Side-chain replacements in a nanobody against phosphoribosylpyrophosphate synthetase

The starting design is a 122-residue nanobody that sits across helices and strands of phosphoribosylpyrophosphate synthetase from Bacteroidota. All structures and binding outcomes here are computed, not measured.

Target: MEKTNMDSLVTVLAAVEKLGFQSQFEVNGKNLVSLKTDQHFLSTEVKIAHYYRFEGESSPDDSSIMYAIECNTGEKGTLIDGYGPSANLETANFITTVNSIKK

Starting binder: EVQLVESGGGLVQPGGSLTLSCAASGFIFSSALMAWYRQAPGKKRELVAGIDSDGNIDYMDSVKGRFTISRDNAKNSVYLQMNSLRAEDTAVYYCAAIGKSLSSPSKFRLYWGQGTLVTVSS

The two are predicted to dock like this:
């Protein structure tokens, strides 16, 4: 069961960190890169354990999404992106690829 | 270039107070989540307090009622007022931001400051 309705990004970040999701990730090209370990992961090497969407109060362009990700090495962390028109193309493509593999 | 510069750390006695400041530049501050983390020697870094762009605030349990986070979007700054300090509050305190840099405004990233040392000792 995925959590899709949470309080704020701050609250959710603290909650997932307590669950062991303490690394910070970003997407570079077609790889997920750990900012903690400098490890690179292909989309086949990770899974999205949870995701959380946050609506901006002031503008739709402030919307963001957080993915709690588990890597095949056991490393757990978060990947944060804008949502909708604010989404980063590389990040969105990586996530789409991860989701399509799980089917 | 994103910069987060902490200040206000120092040596205080138990029960004392300090105000930490973090001046931010290089990203869209008004839409960023701002947070304070701390790391004591030999321990994992932990979230102390956070405040998002909507003004929602969270504190770790052990600091509730003693610490207050606030932000000033006009000054691109975040603050941590620390009262009733205890020995276990001794740590390096880091300002953190989740936001979009001005050079890459379509991409969220987590940024860290260099840290400011707080020592609580009698």
């Amino acid at each position: 069961m995925e959590k899709t309705n949470m309080d704020s990004l701050v609250t959710v970040l603290a909650a997932v960190e307590k669950l062991g999701f303490q690394s910070q990730f970003e997407v570079n090209g077609k790889n997920l890169v750990s900012l903690k370990t400098d490890q690179h992961f292909l989309s086949t090497e990770v899974k999205i354990a949870h995701y959380y969407r946050f609506e901006g109060e002031s503008s739709p362009d402030d919307s963001s999404i957080m993915y709690a990700i588990e890597c095949n090495t056991g490393e757990k962390g978060t990947l944060i992106d804008g949502y909708g028109p604010s989404a980063n193309l590389e990040t969105a493509n990586f996530i789409t690829t991860v989701n399509s593999i799980k089917k | 270039e994103v910069q987060l510069v902490e200040s206000g750390g120092g040596l205080v006695q138990p029960g004392g107070s300090l105000t930490l400041s973090c001046a931010a530049s290089g990203f869209i501050f008004s839409s960023a989540l701002m947070a304070w983390y701390r790391q004591a020697p030999g321990k994992k870094r932990e979230l102390v307090a956070g405040i998002d762009s909507d003004g929602n605030i969270d504190y770790m349990d052990s600091v509730k009622g003693r610490f207050t986070i606030s932000r000033d979007n006009a000054k691109n700054s975040v603050y941590l007022q620390m009262n009733s300090l205890r020995a276990e509050d001794t740590a390096v305190y880091y300002c953190a931001a989740i936001g979009k840099s001005l050079s890459s405004p379509s991409k969220f990233r987590l940024y860290w400051g260099q840290g400011t040392l707080v020592t609580v000792s009698s």

Numbering is sequential along each chain, not an antibody scheme. Binder Leu33 in CDR1 and framework Leu47 rest on a target helix bearing Leu9, Val10 and Ala14. CDR3 covers the strand around target Ile80 and reaches the acidic Glu26 and Glu90. Each design makes replacements in the incumbent, the best binder so far.

Binder Ile51 in CDR2 has no steady target contact. Is the I51V design predicted to bind more strongly?

Result: No, it appears comparable. Valine also makes no lasting contact, so the lost carbon probably matters little.

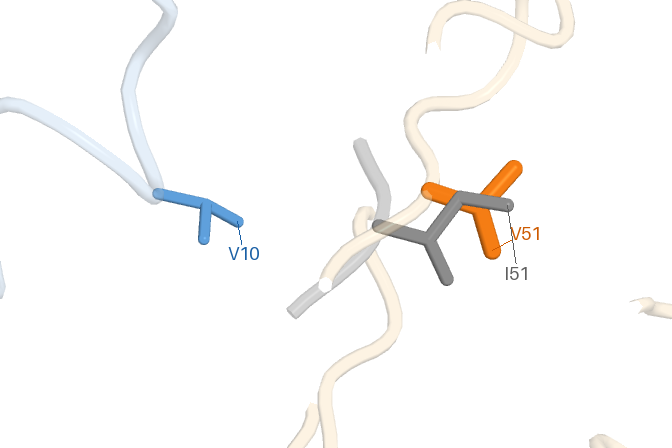
I51V near target Val10, with the old side chain gray, the new one orange and target residues blue. Throughout, dashed lines are the polar contacts of just the one model drawn; some don't hold up in repeat predictions, and the text doesn't count them.

Binder Asn56, also in CDR2, likewise lacks a stable partner. What is N56A likely to do to binding?

Result: Likely nothing. Alanine gains no contact, and the amide seems dispensable.

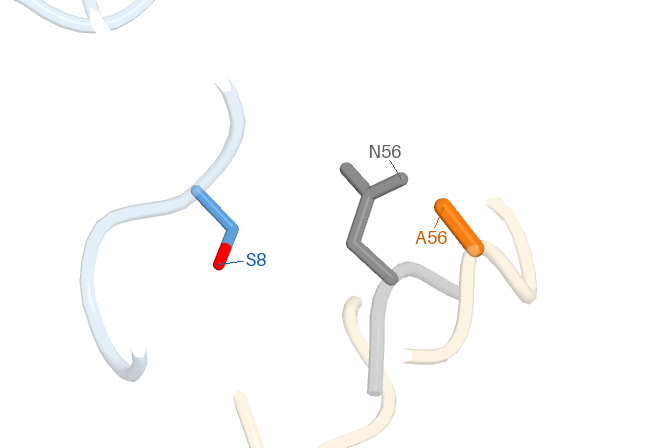
N56A beside target Ser8.

Binder Asp52 in CDR2 grazes target Ser8. In CDR3, Ser106 brushes target Asp81, Ser86 and Asn88, and Leu110 leans on target Gln24. Does D52N/S106N/L110F render the binder less effective?

Result: No, it is predicted to be equally effective. Asn52 and Phe110 keep the old partners, and Asn106 forms a backbone hydrogen bond with target Asn88. Binder Asp58 and Trp112 now meet target Val10 and Gln24 respectively, without evident net benefit.

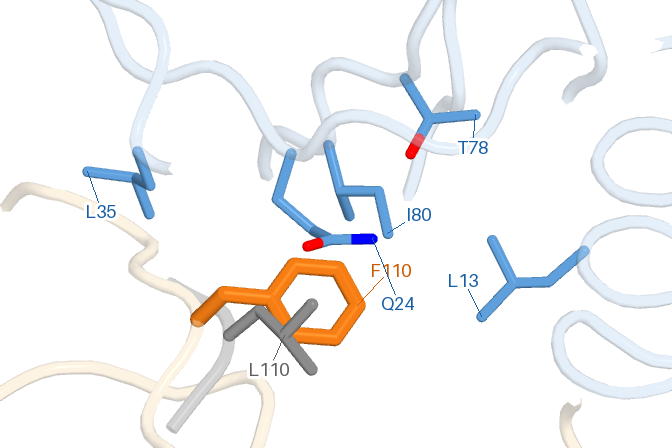
L110F among target Leu13, Gln24, Leu35, Thr78 and Ile80.

Binder Lys107 in CDR3 forms a salt bridge with target Glu90, hydrogen-bonds to the Val27 backbone and lies against Asn88. Is it true that K107N would leave binding unaffected?

Result: No, predicted binding drops, and the binder cannot be placed reliably. Short, neutral asparagine presumably cannot supply lysine's reach and charge.

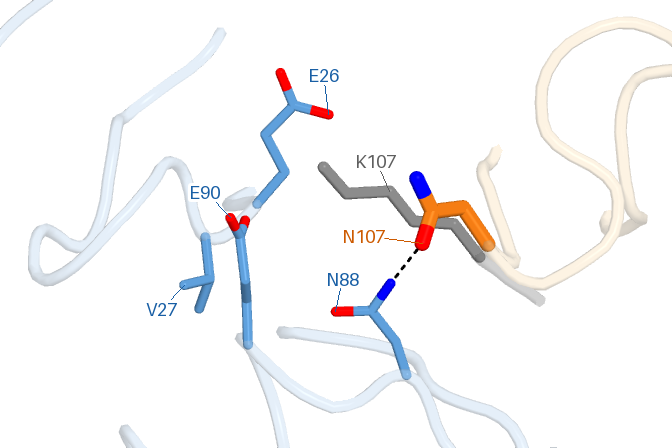
K107N with target Glu26, Val27, Asn88 and Glu90.

Binder Phe108 in CDR3 covers target Ser64, Ile80, Asp81 and Gly82. True or false: F108W would boost affinity.

Result: False; predicted affinity stays level. Tryptophan keeps these partners except Ser64, while binder Ala35 meets target Val10. The patch seems to accommodate either ring.

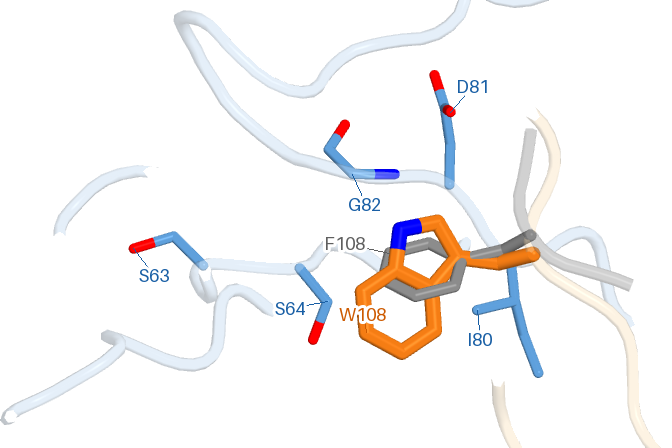
F108W against target Ser64, Ile80, Asp81 and Gly82.

Binder Gly50 in CDR2 skims target Val10, Asn56 has no steady partner, and Phe108 covers the target's Ile80 patch. Does G50L/N56S/F108L do anything to binding at all?

Result: Yes, it greatly weakens predicted binding, leaving no dependable pose. Leucine might crowd the helix at 50 or cover less surface at 108, but the effects cannot be separated.

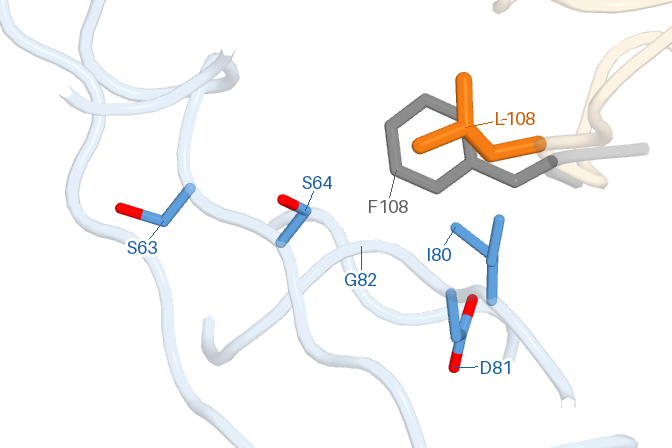
F108L against target Ser64, Ile80, Asp81 and Gly82.

Binder Lys100 in CDR3 only brushes target Asp61 and Ser86. Is K100L predicted to bind more strongly?

Result: No, it appears to bind more weakly, and its placement is uncertain. Lost attraction to Asp61 is possible, but such faint contacts do not explain the drop.

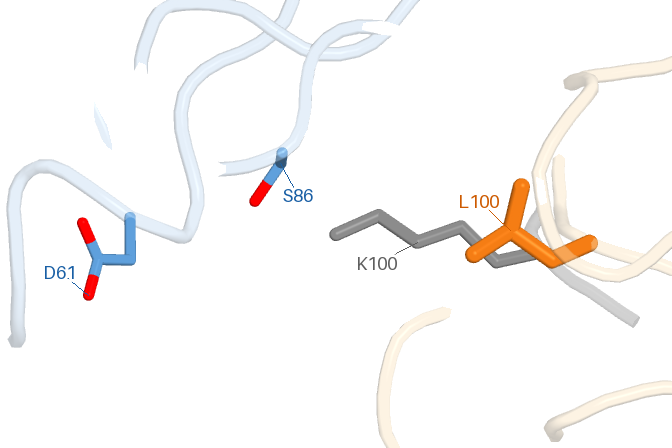
K100L near target Asp61 and Ser86.

K107Y puts an aromatic ring where the binder's lysine engages target Val27, Asn88 and Glu90. What is it likely to do to binding?

Result: Likely diminish it, with no trustworthy pose emerging. Both a small and a large neutral residue fare worse here, suggesting that the positive charge matters.

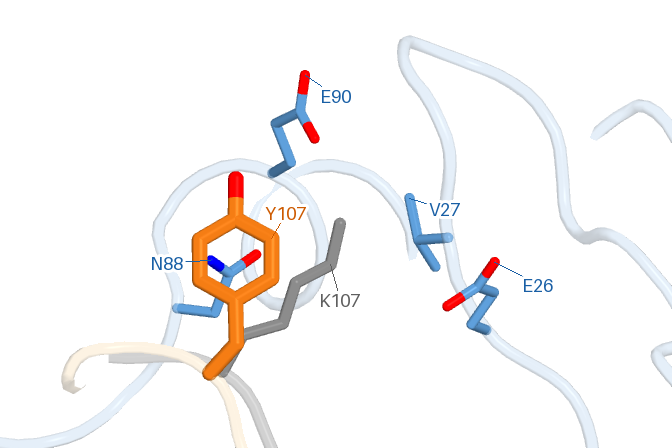
K107Y with target Glu26, Val27, Asn88 and Glu90.

Binder Asp58 in CDR2 just reaches target Thr11. Does D58M render the binder less effective?

Result: No, it is modelled as equally effective. Methionine lies against target Val10 and Ala14, but perhaps the flexible chain fits too loosely to help.

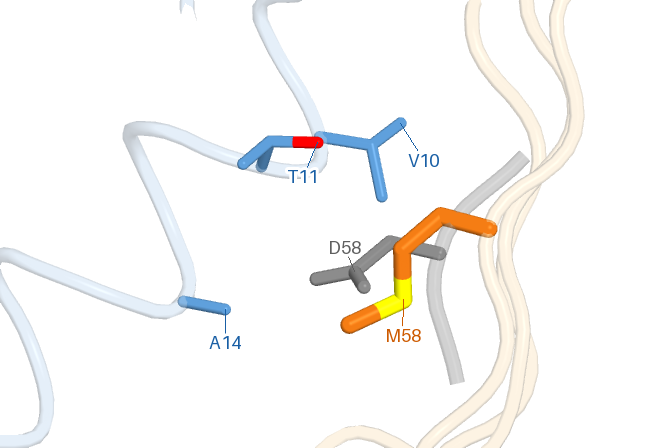
D58M beside target Val10, Thr11 and Ala14.

Binder Asp52 and Lys100 touch the target lightly, while Arg109 in CDR3 forms a salt bridge with target Glu26. Is it true that D52W/K100N/R109Q would leave binding unaffected?

Result: No, predicted binding drops sharply, and no convincing complex forms. Tryptophan may crowd the helix, and losing two positive charges near acidic residues may hurt, but neither cause is isolated.

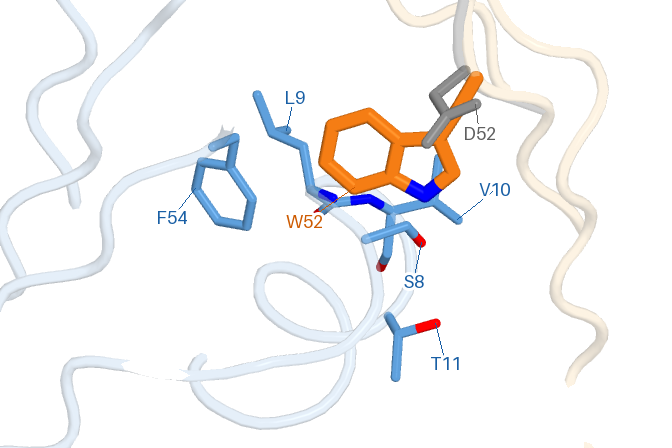
D52W, laid onto the incumbent's pose, near target Ser8, Leu9, Val10, Thr11 and Phe54.

D58Y puts a ring in place of the binder aspartate that grazes target Thr11. True or false: it would boost affinity.

Result: True, predicted affinity goes up, and this design becomes the incumbent. Tyr58 rests on target Val10 and Ala14, and binder Asp52 also settles against Val10. Methionine reaches the same pair without benefit, so the broad, rigid ring probably covers this nonpolar helix face better.

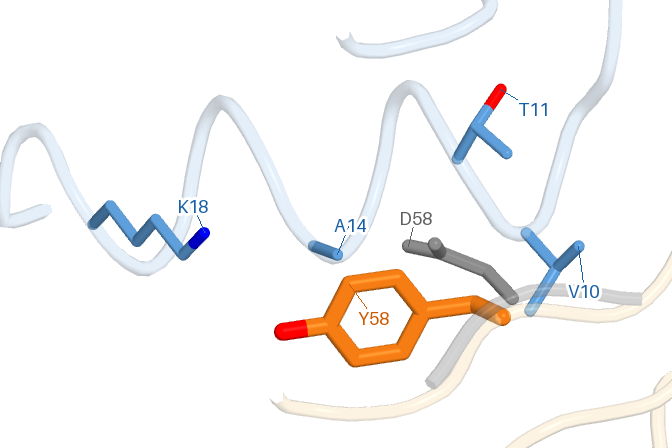
D58Y beside target Val10, Thr11, Ala14 and Lys18.

Binder Asp54 in CDR2 sits against target Glu57, another negative charge. Does D54S do anything to binding at all?

Result: Not really, it is predicted to be neutral, and Asp54 stays. Serine keeps the contact without the charge, suggesting that any repulsion at this loop costs little.

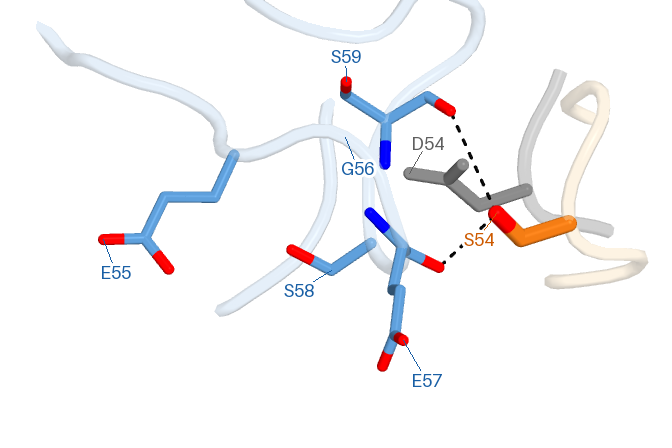
D54S by the target segment from Glu55 to Ser59.

In the incumbent, binder Leu110 touches target Gln24 and Leu35. Is L110Y predicted to bind more strongly?

Result: Yes, it appears to, and Tyr110 joins Tyr58 in the incumbent. Tyrosine keeps those partners, reaches target Ile80 and hydrogen-bonds to both backbone and side chain of target Thr78. Its hydroxyl, which phenylalanine lacks, plausibly anchors the added packing.

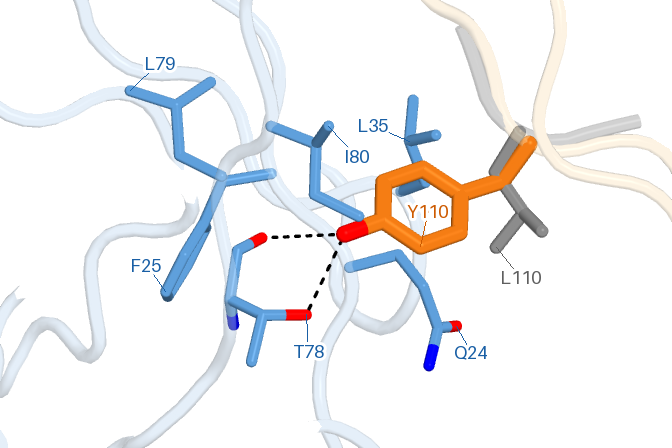
L110Y among target Gln24, Leu35, Thr78 and Ile80.

Binder Phe108 now covers target Ile80, Asp81 and Gly82, Arg109 pairs with target Glu26, and Tyr110 holds the contacts just described. What is F108W/R109S/Y110M likely to do to binding?

Result: Likely enhance it, and all three replacements enter the incumbent. Trp108 gives up target Gly82 but adds Leu9 and Ser64, Ser109 hydrogen-bonds to target Glu26, and Met110 retains only target Gln24. The larger ring may help by bridging helix and strand. Yet F108W alone is neutral in the starting design, so credit belongs to the combination.

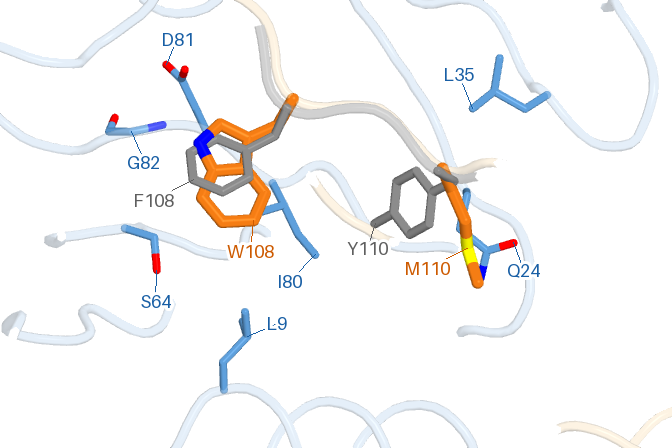
F108W and Y110M with target Leu9, Gln24, Ser64, Ile80 and Asp81.

Binder Leu33 nestles against target Leu9, Val10 and Leu13, Tyr58 against target Val10 and Ala14, and CDR3's Ile98 against target Ile80. Does L33N/Y58L/I98E render the binder less effective?

Result: Yes, it is predicted to be far less effective, with no reliable pose. Burying an amide and a charge against nonpolar residues is probably costly, and losing the ring at 58 may compound this.

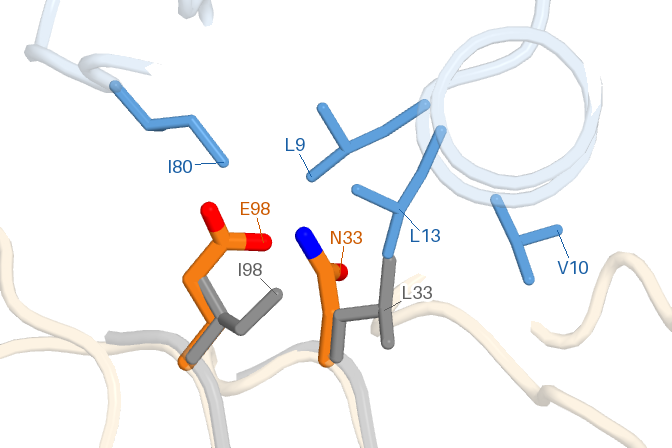
L33N and I98E, laid onto the incumbent's pose, with target Leu9, Val10, Leu13 and Ile80.

Binder Lys100 now has no steady contact, Trp108 spans target Leu9, Ser64, Ile80 and Asp81, and Met110 touches target Gln24. Is it true that K100Y/W108I/M110R would leave binding unaffected?

Result: Yes, predicted binding is essentially unaffected, and the incumbent stays. Tyr100 grazes target Gly82 and Ser86, while Ile108 keeps only target Ile80 and Asp81. Arg110 recovers the packing and Thr78 hydrogen bonds seen with tyrosine. Binder Leu47, Lys107 and Trp112 add contacts with target Leu13, Glu26 and Gln24 respectively. Gains and losses may cancel.

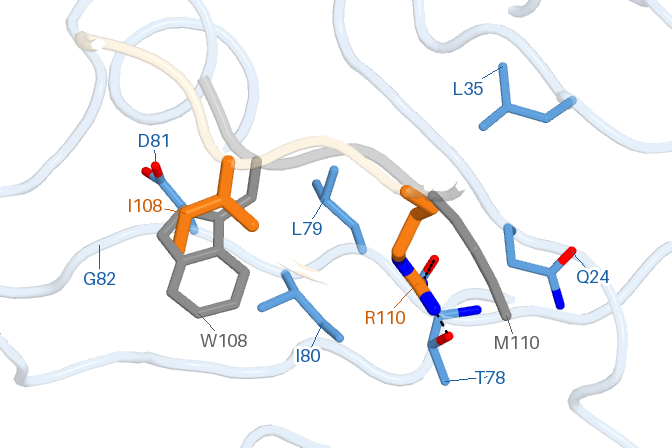
W108I and M110R with target Gln24, Leu35, Thr78, Ile80 and Asp81.

L33Y enlarges the binder residue resting on target Leu9, Val10 and Leu13. True or false: it would boost affinity.

Result: False; predicted affinity goes down. Tyr33 loses target Leu13, and although binder Tyr58 gains target Thr11, binder Lys107 loses its salt bridge to Glu90. The bulkier ring may shift the whole binder.

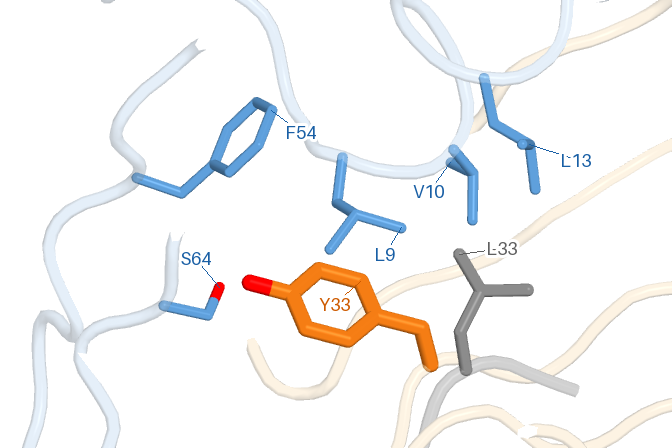
L33Y against target Leu9, Val10 and Leu13.

The best design in the series carries D58Y/F108W/R109S/L110M relative to the start. It is predicted to bind far better, and its modelled interface is moderately confident.

Final binder: EVQLVESGGGLVQPGGSLTLSCAASGFIFSSALMAWYRQAPGKKRELVAGIDSDGNIYYMDSVKGRFTISRDNAKNSVYLQMNSLRAEDTAVYYCAAIGKSLSSPSKWSMYWGQGTLVTVSS

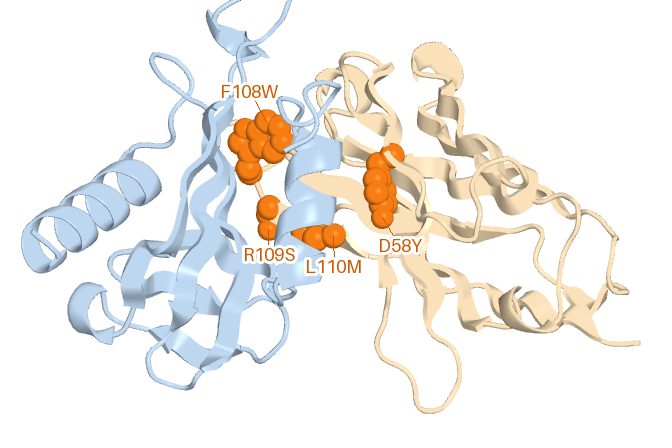
The final complex, with the target pale blue, the binder pale orange and side chains that differ from the start as orange spheres.

The predictions favor nonpolar cover for the target's helix and Ile80: leucine at binder position 33, tyrosine at 58, and the retained Leu47 and Ile98. Binder Tyr37 and Ser106 add hydrogen bonds to target Glu17 and Asn88 respectively. Toward the target's acidic residues, the predictions favor lysine at 107 for Glu90 and a hydrogen-bond donor at 109 for Glu26. Position 108 suits a hydrophobic side chain, doing best as tryptophan alongside Ser109 and Met110, while 110 accepts several long or aromatic residues.

They disfavor neutral replacements at 107, tyrosine at 33 and leucine at 100. Polar residues at 33 and 98 and bulk at 50 or 52 also look risky, though that evidence comes only from combined replacements.